The target was a virulence protein from Capnocytophaga.

Target sequence: MFAVSFDFSISDLKEYYGDPYHKAYFDMRNIMVKYGFVWIQGSTYVTRNEDMSVLFDLFKELSQTEWVSKSIRDIRAFEMKNWSNFTRQVRNE

Starting minibinder sequence: SQIKRIKKNIKFYKKEAKEALKGLSKEEKKEVKKEAEGAEENRNYYLQKLAAWMVLGDRAGFSDKEKATIALAMVFFLEEQLAEVLSQ

Folding the sequences together gives this model.
């Protein structure tokens, strides 16, 4: 399964995306969902799709989306075996 | 459609590798090939480099030698995936 995690510069979002800059996170989510990624936490998305070419097509679209490429501070991608949500367990629910 | 997507990406990264290799010395090309042939043992390292290069562009600060290695590694990963898909 593939994961993608990103971090925006808020000052760059205000400059290259505009206001309200919070809407940029929804537009980015829409792009991620188009490529079969689901949100898990913060700005981290995962897909169970093992087709590496889908991941590469995502990167191509992000590179062509000027406000993304100019506002992104960091982006990371990796393969992982699994993930779990332990929020209930940690909160003793 | 999956086979078409994989082949399109192979063609793209072959082109990127060719462009990045143009200015390299014979010794540098040899080093690139050796490194890329071993890239399978370190897939996440190259996936993170690709993400940075594609999305940050010039801000990632990769040399032509580094771009050639990343691009050729992606060709190897995609060719392996294509062979697996075709064998199913």
């Amino acid at each position: 399964m593939f994961a993608v995690s990103f971090d925006f510069s808020i000052s760059d979002l205000k400059e290259y995306y505009g206001d309200p800059y919070h809407k940029a996170y929804f537009d980015m989510r829409n792009i991620m969902v188009k490529y079969g990624f689901v949100w898990i936490q913060g700005s981290t998305y995962v897909t169970r799709n093992e087709d590496m070419s889908v991941l590469f097509d995502l990167f191509k679209e992000l590179s062509q989306t000027e406000w993304v490429s100019k506002s992104i501070r960091d982006i990371r991608a990796f393969e992982m075996k699994n993930w779990s949500n332990f929020t209930r367990q940690v909160r003793n629910e | 459609s999956q086979i078409k997507r994989i082949k399109k990406n192979i063609k793209f990264y072959k082109k990127e590798a060719k462009e990045a290799l143009k200015g390299l010395s014979k010794e540098e090309k040899k080093e690139v090939k050796k490194e890329a042939e071993g890239a399978e043992e370190n897939r996440n390292y190259y996936l993170q480099k690709l993400a940075a290069w594609m999305v940050l562009g010039d801000r990632a600060g990769f040399s032509d030698k580094e771009k050639a290695t990343i691009a050729l590694a992606m060709v190897f990963f995609l060719e392996e995936q294509l062979a697996e898909v075709l064998s199913q």

All structures and binding outcomes described here were predicted by computer, and none was measured.

The first mutant carried Q48L, in the binder's third helix, where the glutamine had only grazed target strand residues A77 and F78. It ranked worse than the starting design, which remained the reference. The leucine brushed target A77 alone, while binder A51 picked up contacts with target I75 and R76. These shifts explained little, though a polar amide may have suited the neighboring strand backbone better than a hydrocarbon did.

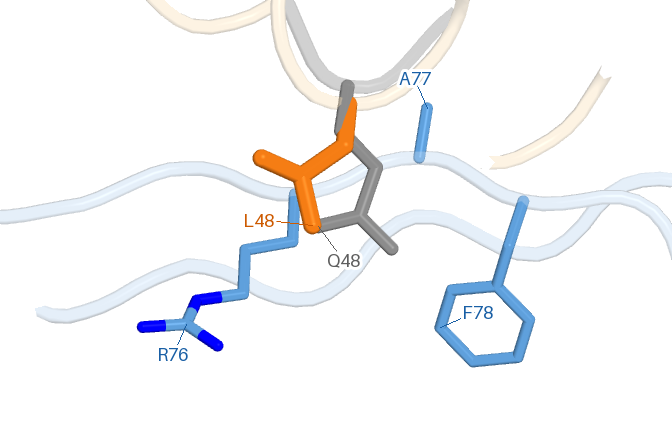
Q48L beside target R76, A77 and F78, with the old side chain in gray, the new one in orange and the target's residues in blue. Here and below, any dashes link polar atoms that lie close in one sampled model; a bond that most other predictions lack is treated as absent in the text.

E19K reversed a charge in the binder's first helix, at a glutamate that had no consistent contact with the target. The modelled interaction got stronger, and this mutant became the reference. The lysine made no lasting contact either, so any benefit was probably indirect, perhaps through the binder's overall charge or the stability of its helix.

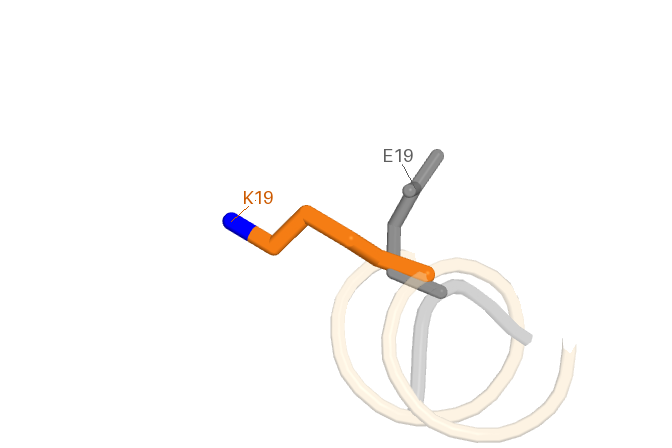
E19K, with no target residue near enough to be drawn.

In the binder's fourth helix, L78F replaced a leucine that lay against target S53 and F56. The mutant ranked worse and was set aside. The phenylalanine touched target M52 and S53 but no longer F56. Binder N9, F12 and L47 each found new contacts, while binder R5 lost its packing against target S53, V54 and D57. The larger ring seemed to have disturbed the way the first helix sat on the target.

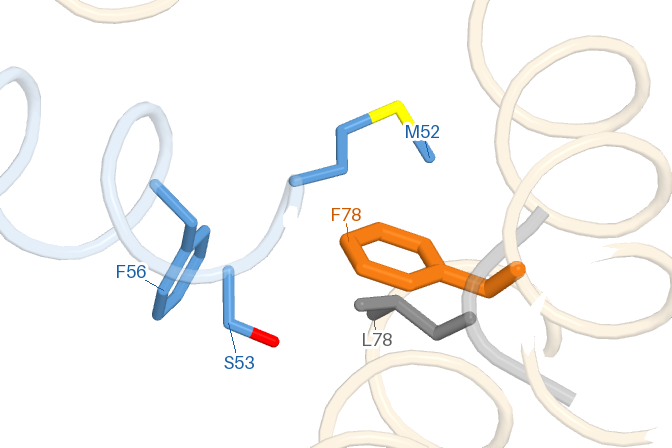
L78F with target M52, S53 and F56.

R5Q+A51R+L56F+L78Y altered three binder helices at once. R5 had formed salt bridges with target D51 and D57 and rested on S53 and V54. Binder A51 had touched target F59, binder L56 had touched target I72, and binder L78 had met target S53 and F56. The modelled interaction got far weaker, and the reference stood. The mutant could not be placed reliably on the target. Removing the salt bridges or crowding the interface with larger side chains could have been responsible, but no single substitution could be blamed.

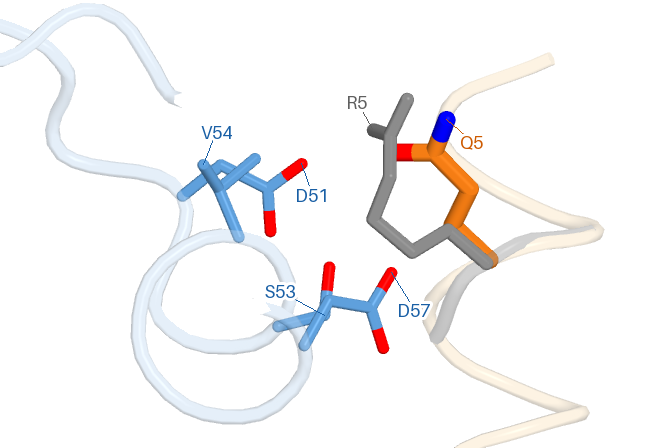
R5Q near target D51, S53, V54 and D57, with the mutant laid onto the reference's pose.

A51S added a hydroxyl to the third-helix alanine that faced target F59. This mutant ranked far worse and was dropped. The serine kept F59, reached target I75 and R76, and hydrogen-bonded to the target backbone at I75 and A77, while binder N9 and Q81 also gained contacts. The contacts therefore did not account for the loss. Burying a polar group beside an aromatic ring may have been costly, and serine generally supports a helix less well than alanine.

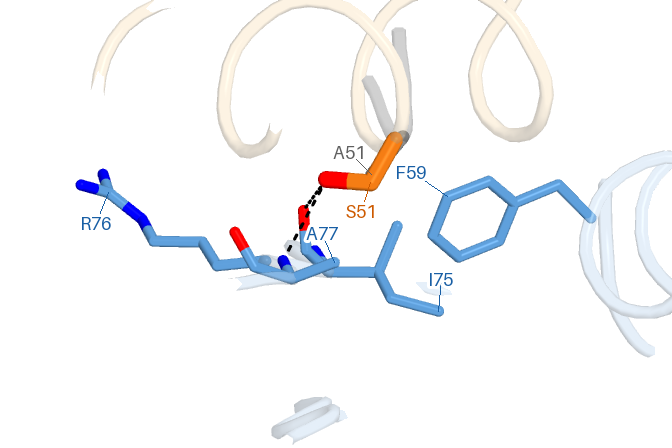
A51S among target F59, I75, R76 and A77.

The next mutant combined N9K+F12M+A51N+Q81E. In the reference, binder N9 touched target F56 and hydrogen-bonded to D57, binder F12 skimmed target K60, and binder A51 sat against target F59. Binder Q81 hydrogen-bonded to target D51 and the backbone of M52. The ranking fell far below the reference, and none of these substitutions was kept. No dependable bound arrangement emerged. Plausible causes included another polar residue at binder position 51 and a new negative charge near target D51, but their effects could not be separated.

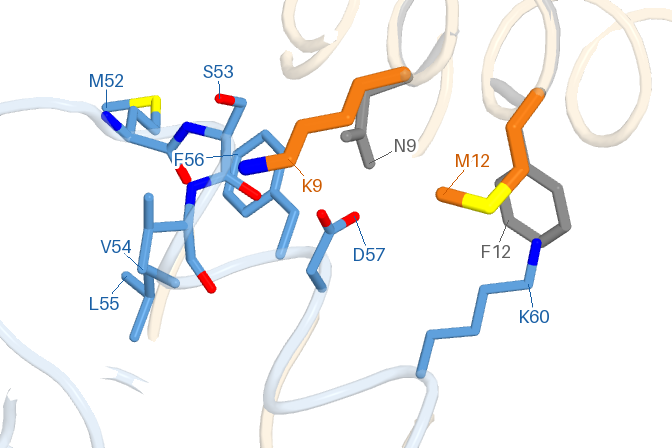
N9K and F12M beside target M52 through D57 and K60, with the mutant laid onto the reference's pose.

R5L+Q48L+L78M+Q81R again involved binder R5, the salt-bridge partner of target D51 and D57. Binder Q48 had lightly touched the target strand from I75 to F78, binder L78 had lain on target S53 and F56, and binder Q81 had bonded to target D51 and M52. The modelled interaction was far weaker, leaving the reference unchanged. The mutant's position on the target was too uncertain for contacts to be read. Q48L had already ranked worse alone, and losing the R5 salt bridges may have added to the damage.

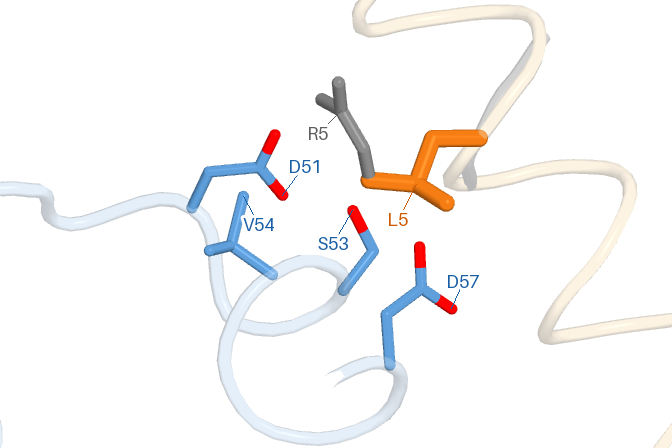
R5L near target D51, S53, V54 and D57, with the mutant laid onto the reference's pose.

L47I moved the branch point of a third-helix side chain that had contacted target M52, F56 and E79. The mutant ranked better and became the reference, carrying E19K with it. The isoleucine retained target M52 and E79 and exchanged F56 for A77. Binder N9 also settled against target S53, and binder R43 against target M52. Size and hydrophobicity hardly changed, so the gain probably came from a shape that better fitted the space between the target's helix and strand.

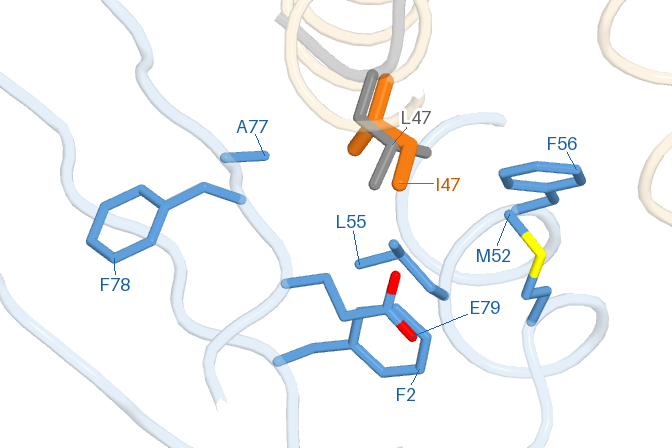
L47I amid target F2, M52, L55, F56, A77, F78 and E79.

N9K was then tested alone. This first-helix asparagine had rested on target S53 and hydrogen-bonded to D57 and K60. The modelled interaction got far weaker, so the asparagine stayed. The lysine kept S53 and formed a salt bridge with target D57, but the bond to K60 disappeared. Binder R5 lost packing with target V54 and D57, and binder F12 left target K60, although binder M54 and V55 gained contacts. A short neutral amide could serve both an acid and a base, whereas a long cation probably repelled K60 and displaced its neighbors.

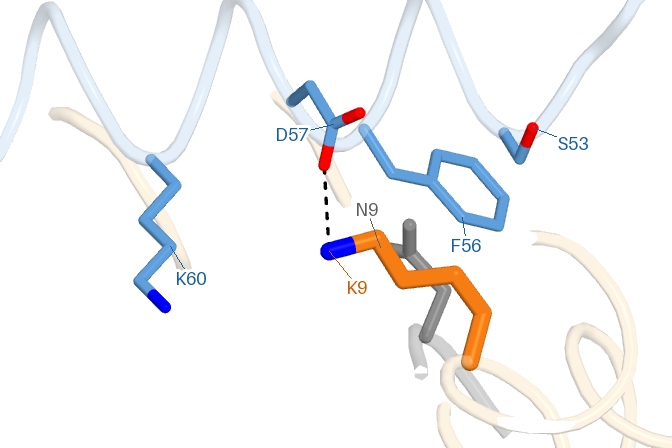
N9K with target S53, F56, D57 and K60.

Q48F put an aromatic ring in place of the binder glutamine, which by now hydrogen-bonded to the target backbone at I75 and A77 and leaned on R76. It ranked worse than the reference and was discarded. The phenylalanine preserved only the R76 contact. Like leucine before it, the ring had no way to pair with the backbone, which suggested that this strand edge needed a hydrogen-bonding partner.

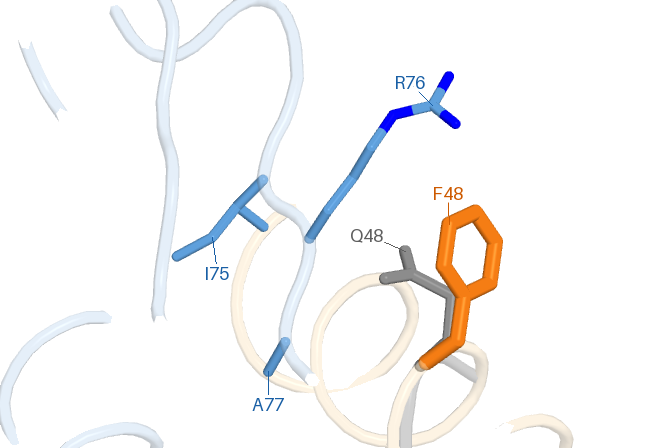
Q48F beside target I75, R76 and A77.

F12H exchanged one ring for another in the binder's first helix, where the phenylalanine had lain against target K60. The modelled interaction weakened, and the reference was retained. The histidine held no stable contact with the target, while binder M54 came into contact with K60. A smaller, more polar ring was probably a poorer cover for the hydrocarbon stem of that lysine.

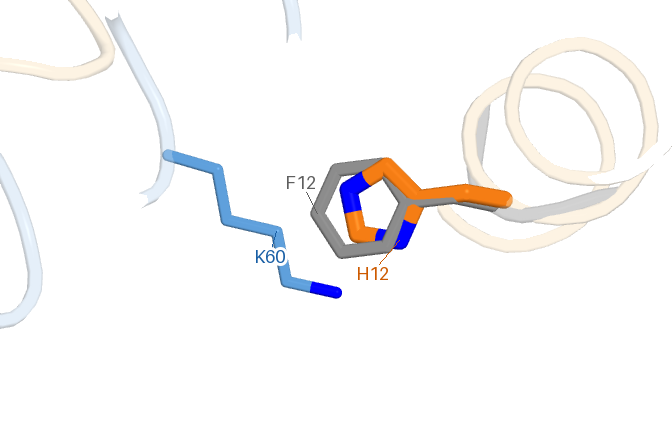
F12H next to target K60.

L50G removed a third-helix side chain that had rested on target F56 and F59. This mutant ranked far worse and was not carried forward. The glycine only grazed F59, and binder R43 lost its contact with target M52. The substitution likely left a cavity against the two aromatic rings, and glycine's flexibility may also have loosened the helix.

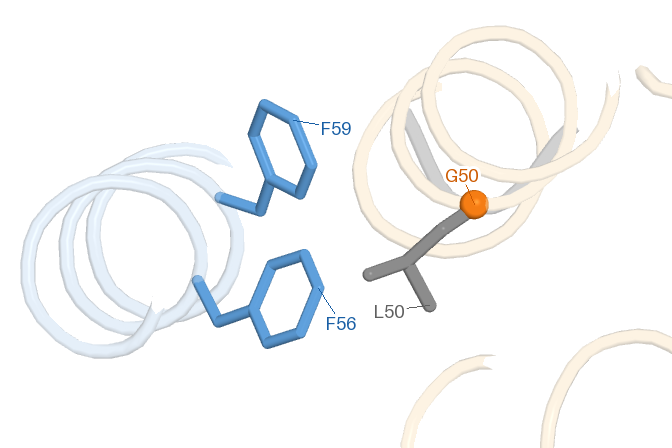
L50G facing target F56 and F59.

K8R+Y13L+M54I+M74T came next. Binder K8 had lacked a regular partner, binder Y13 and M74 had both touched target F56, and binder M54 had touched target F59. The modelled interaction got stronger, and all four substitutions entered the reference. R8 formed a salt bridge with target D57, L13 kept F56, I54 spanned target F56, F59 and K60, and T74 just brushed target M52.

Around them, binder N9 traded its hydrogen bond to target D57 for one to the S53 backbone. Binder N9 and F12 moved onto target F56 as binder L78 left it, and binder R43 left target M52. The new salt bridge and the rearranged packing around F56 were both plausible sources of the gain, but no substitution was tested separately.

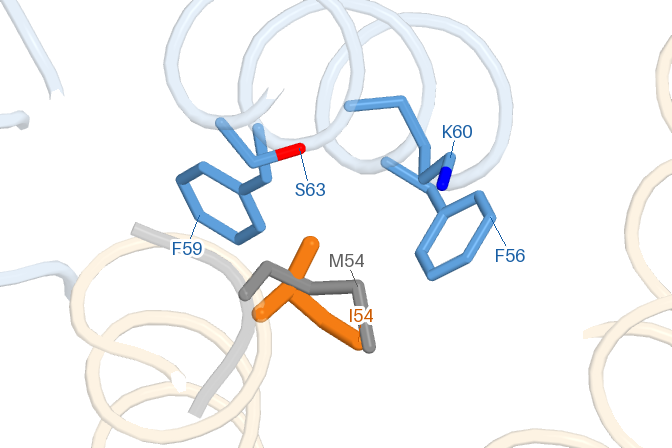
M54I with target F56, F59, K60 and S63.

A52E introduced an acid at a third-helix alanine that made only glancing contact with target I75. The ranking was essentially unchanged, and the reference kept its alanine. The glutamate touched I75 just as lightly, suggesting a peripheral position with room for a longer, charged side chain but little to gain from one.

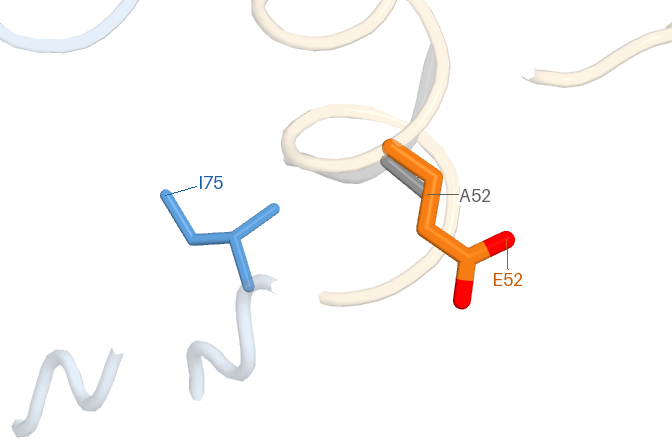
A52E near target I75.

Q2L+I6L+F12Q+Q48E changed the binder's first and third helices. Q2 had hydrogen-bonded to target D51, I6 had skimmed target D51 and S53, F12 had covered target F56 and K60, and Q48 had bonded to the target backbone at I75 and A77. The mutant ranked worse, so the reference held. L2 touched D51 without the hydrogen bond, and L6 behaved much like the isoleucine. Q12 kept both partners and added a hydrogen bond to K60, while E48 gave up the backbone bonds for a salt bridge with target R76.

Elsewhere, binder N9 gained hydrogen bonds to target D57 and K60, binder R8 came near the like charge of K60, and binder Q81 lost packing against target D51. The loss of the backbone bonds fitted the other results at position 48, though the cause could not be isolated.

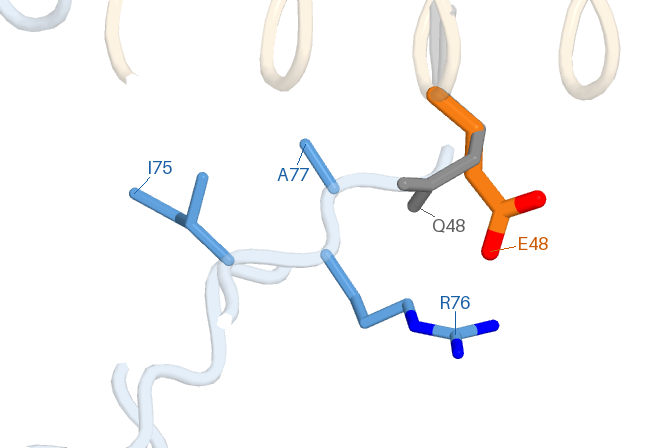
Q48E beside target I75, R76 and A77.

R43L replaced the binder's third-helix arginine that formed a salt bridge with target E79. The modelled interaction got weaker, and the arginine was kept. The leucine settled on target M52, while binder I47 shifted from target M52 to F2. The new hydrophobic contact apparently did not make up for the lost charge pair.

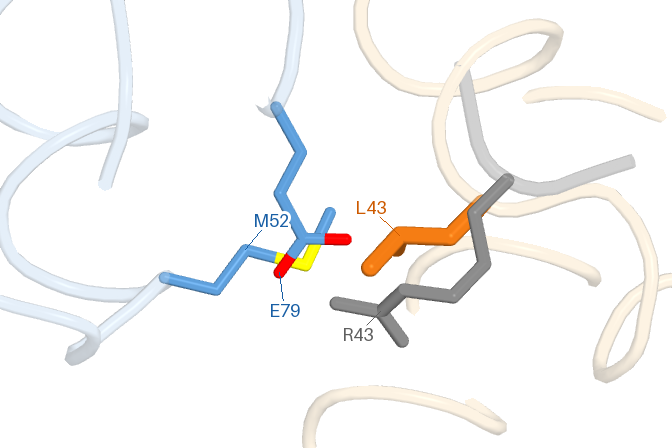
R43L with target M52 and E79.

The best design overall carried K8R+Y13L+E19K+L47I+M54I+M74T. It ranked far better than the starting design, and its interface was predicted with confidence.

Final sequence: SQIKRIKRNIKFLKKEAKKALKGLSKEEKKEVKKEAEGAEENRNYYIQKLAAWIVLGDRAGFSDKEKATIALATVFFLEEQLAEVLSQ

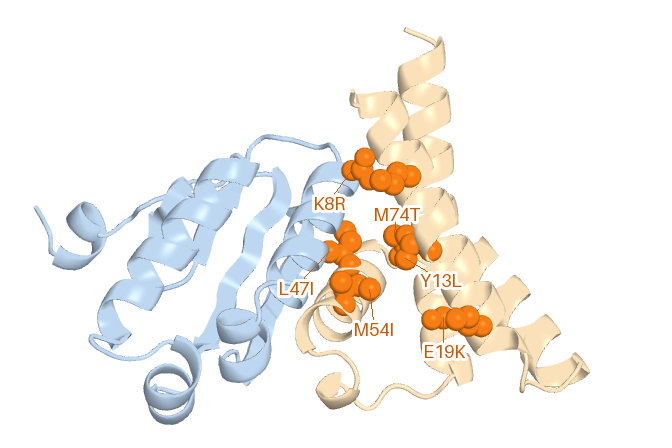
The whole final complex, with the target in pale blue, the binder in pale orange and the side chains that differ from the start as orange spheres.

The predictions favored a closely fitted hydrophobic center over target M52, F56 and F59. On the binder, this meant isoleucine at 47, leucine at 50, alanine at 51, phenylalanine at 12, and leucine in preference to phenylalanine at 78. L13 and I54 joined that center, although their individual value was unresolved. Binder V55, F77 and R59 were never varied, but contacted the target around I72, at M52, and along the S69 and I72 backbone, respectively.

Around the center, the predictions favored specific polar partners. Binder R43 paired with target E79, Q48 supplied an amide for the target backbone at I75 and A77, and N9 provided a short neutral side chain near target S53. Target D51 and D57 were met by binder Q2, R5, R8 and Q81, which were changed only in combinations. Away from the interface, lysine was preferred to glutamate at binder position 19.

The changes to avoid, by these predictions, were glycine at binder position 50, polar residues at 51, lysine at 9, histidine at 12, and hydrophobic replacements at 43 or 48. An added salt bridge or hydrogen bond was not enough to improve the ranking, and the favored designs preserved both the nonpolar fit and the bonds to the target's strand backbone.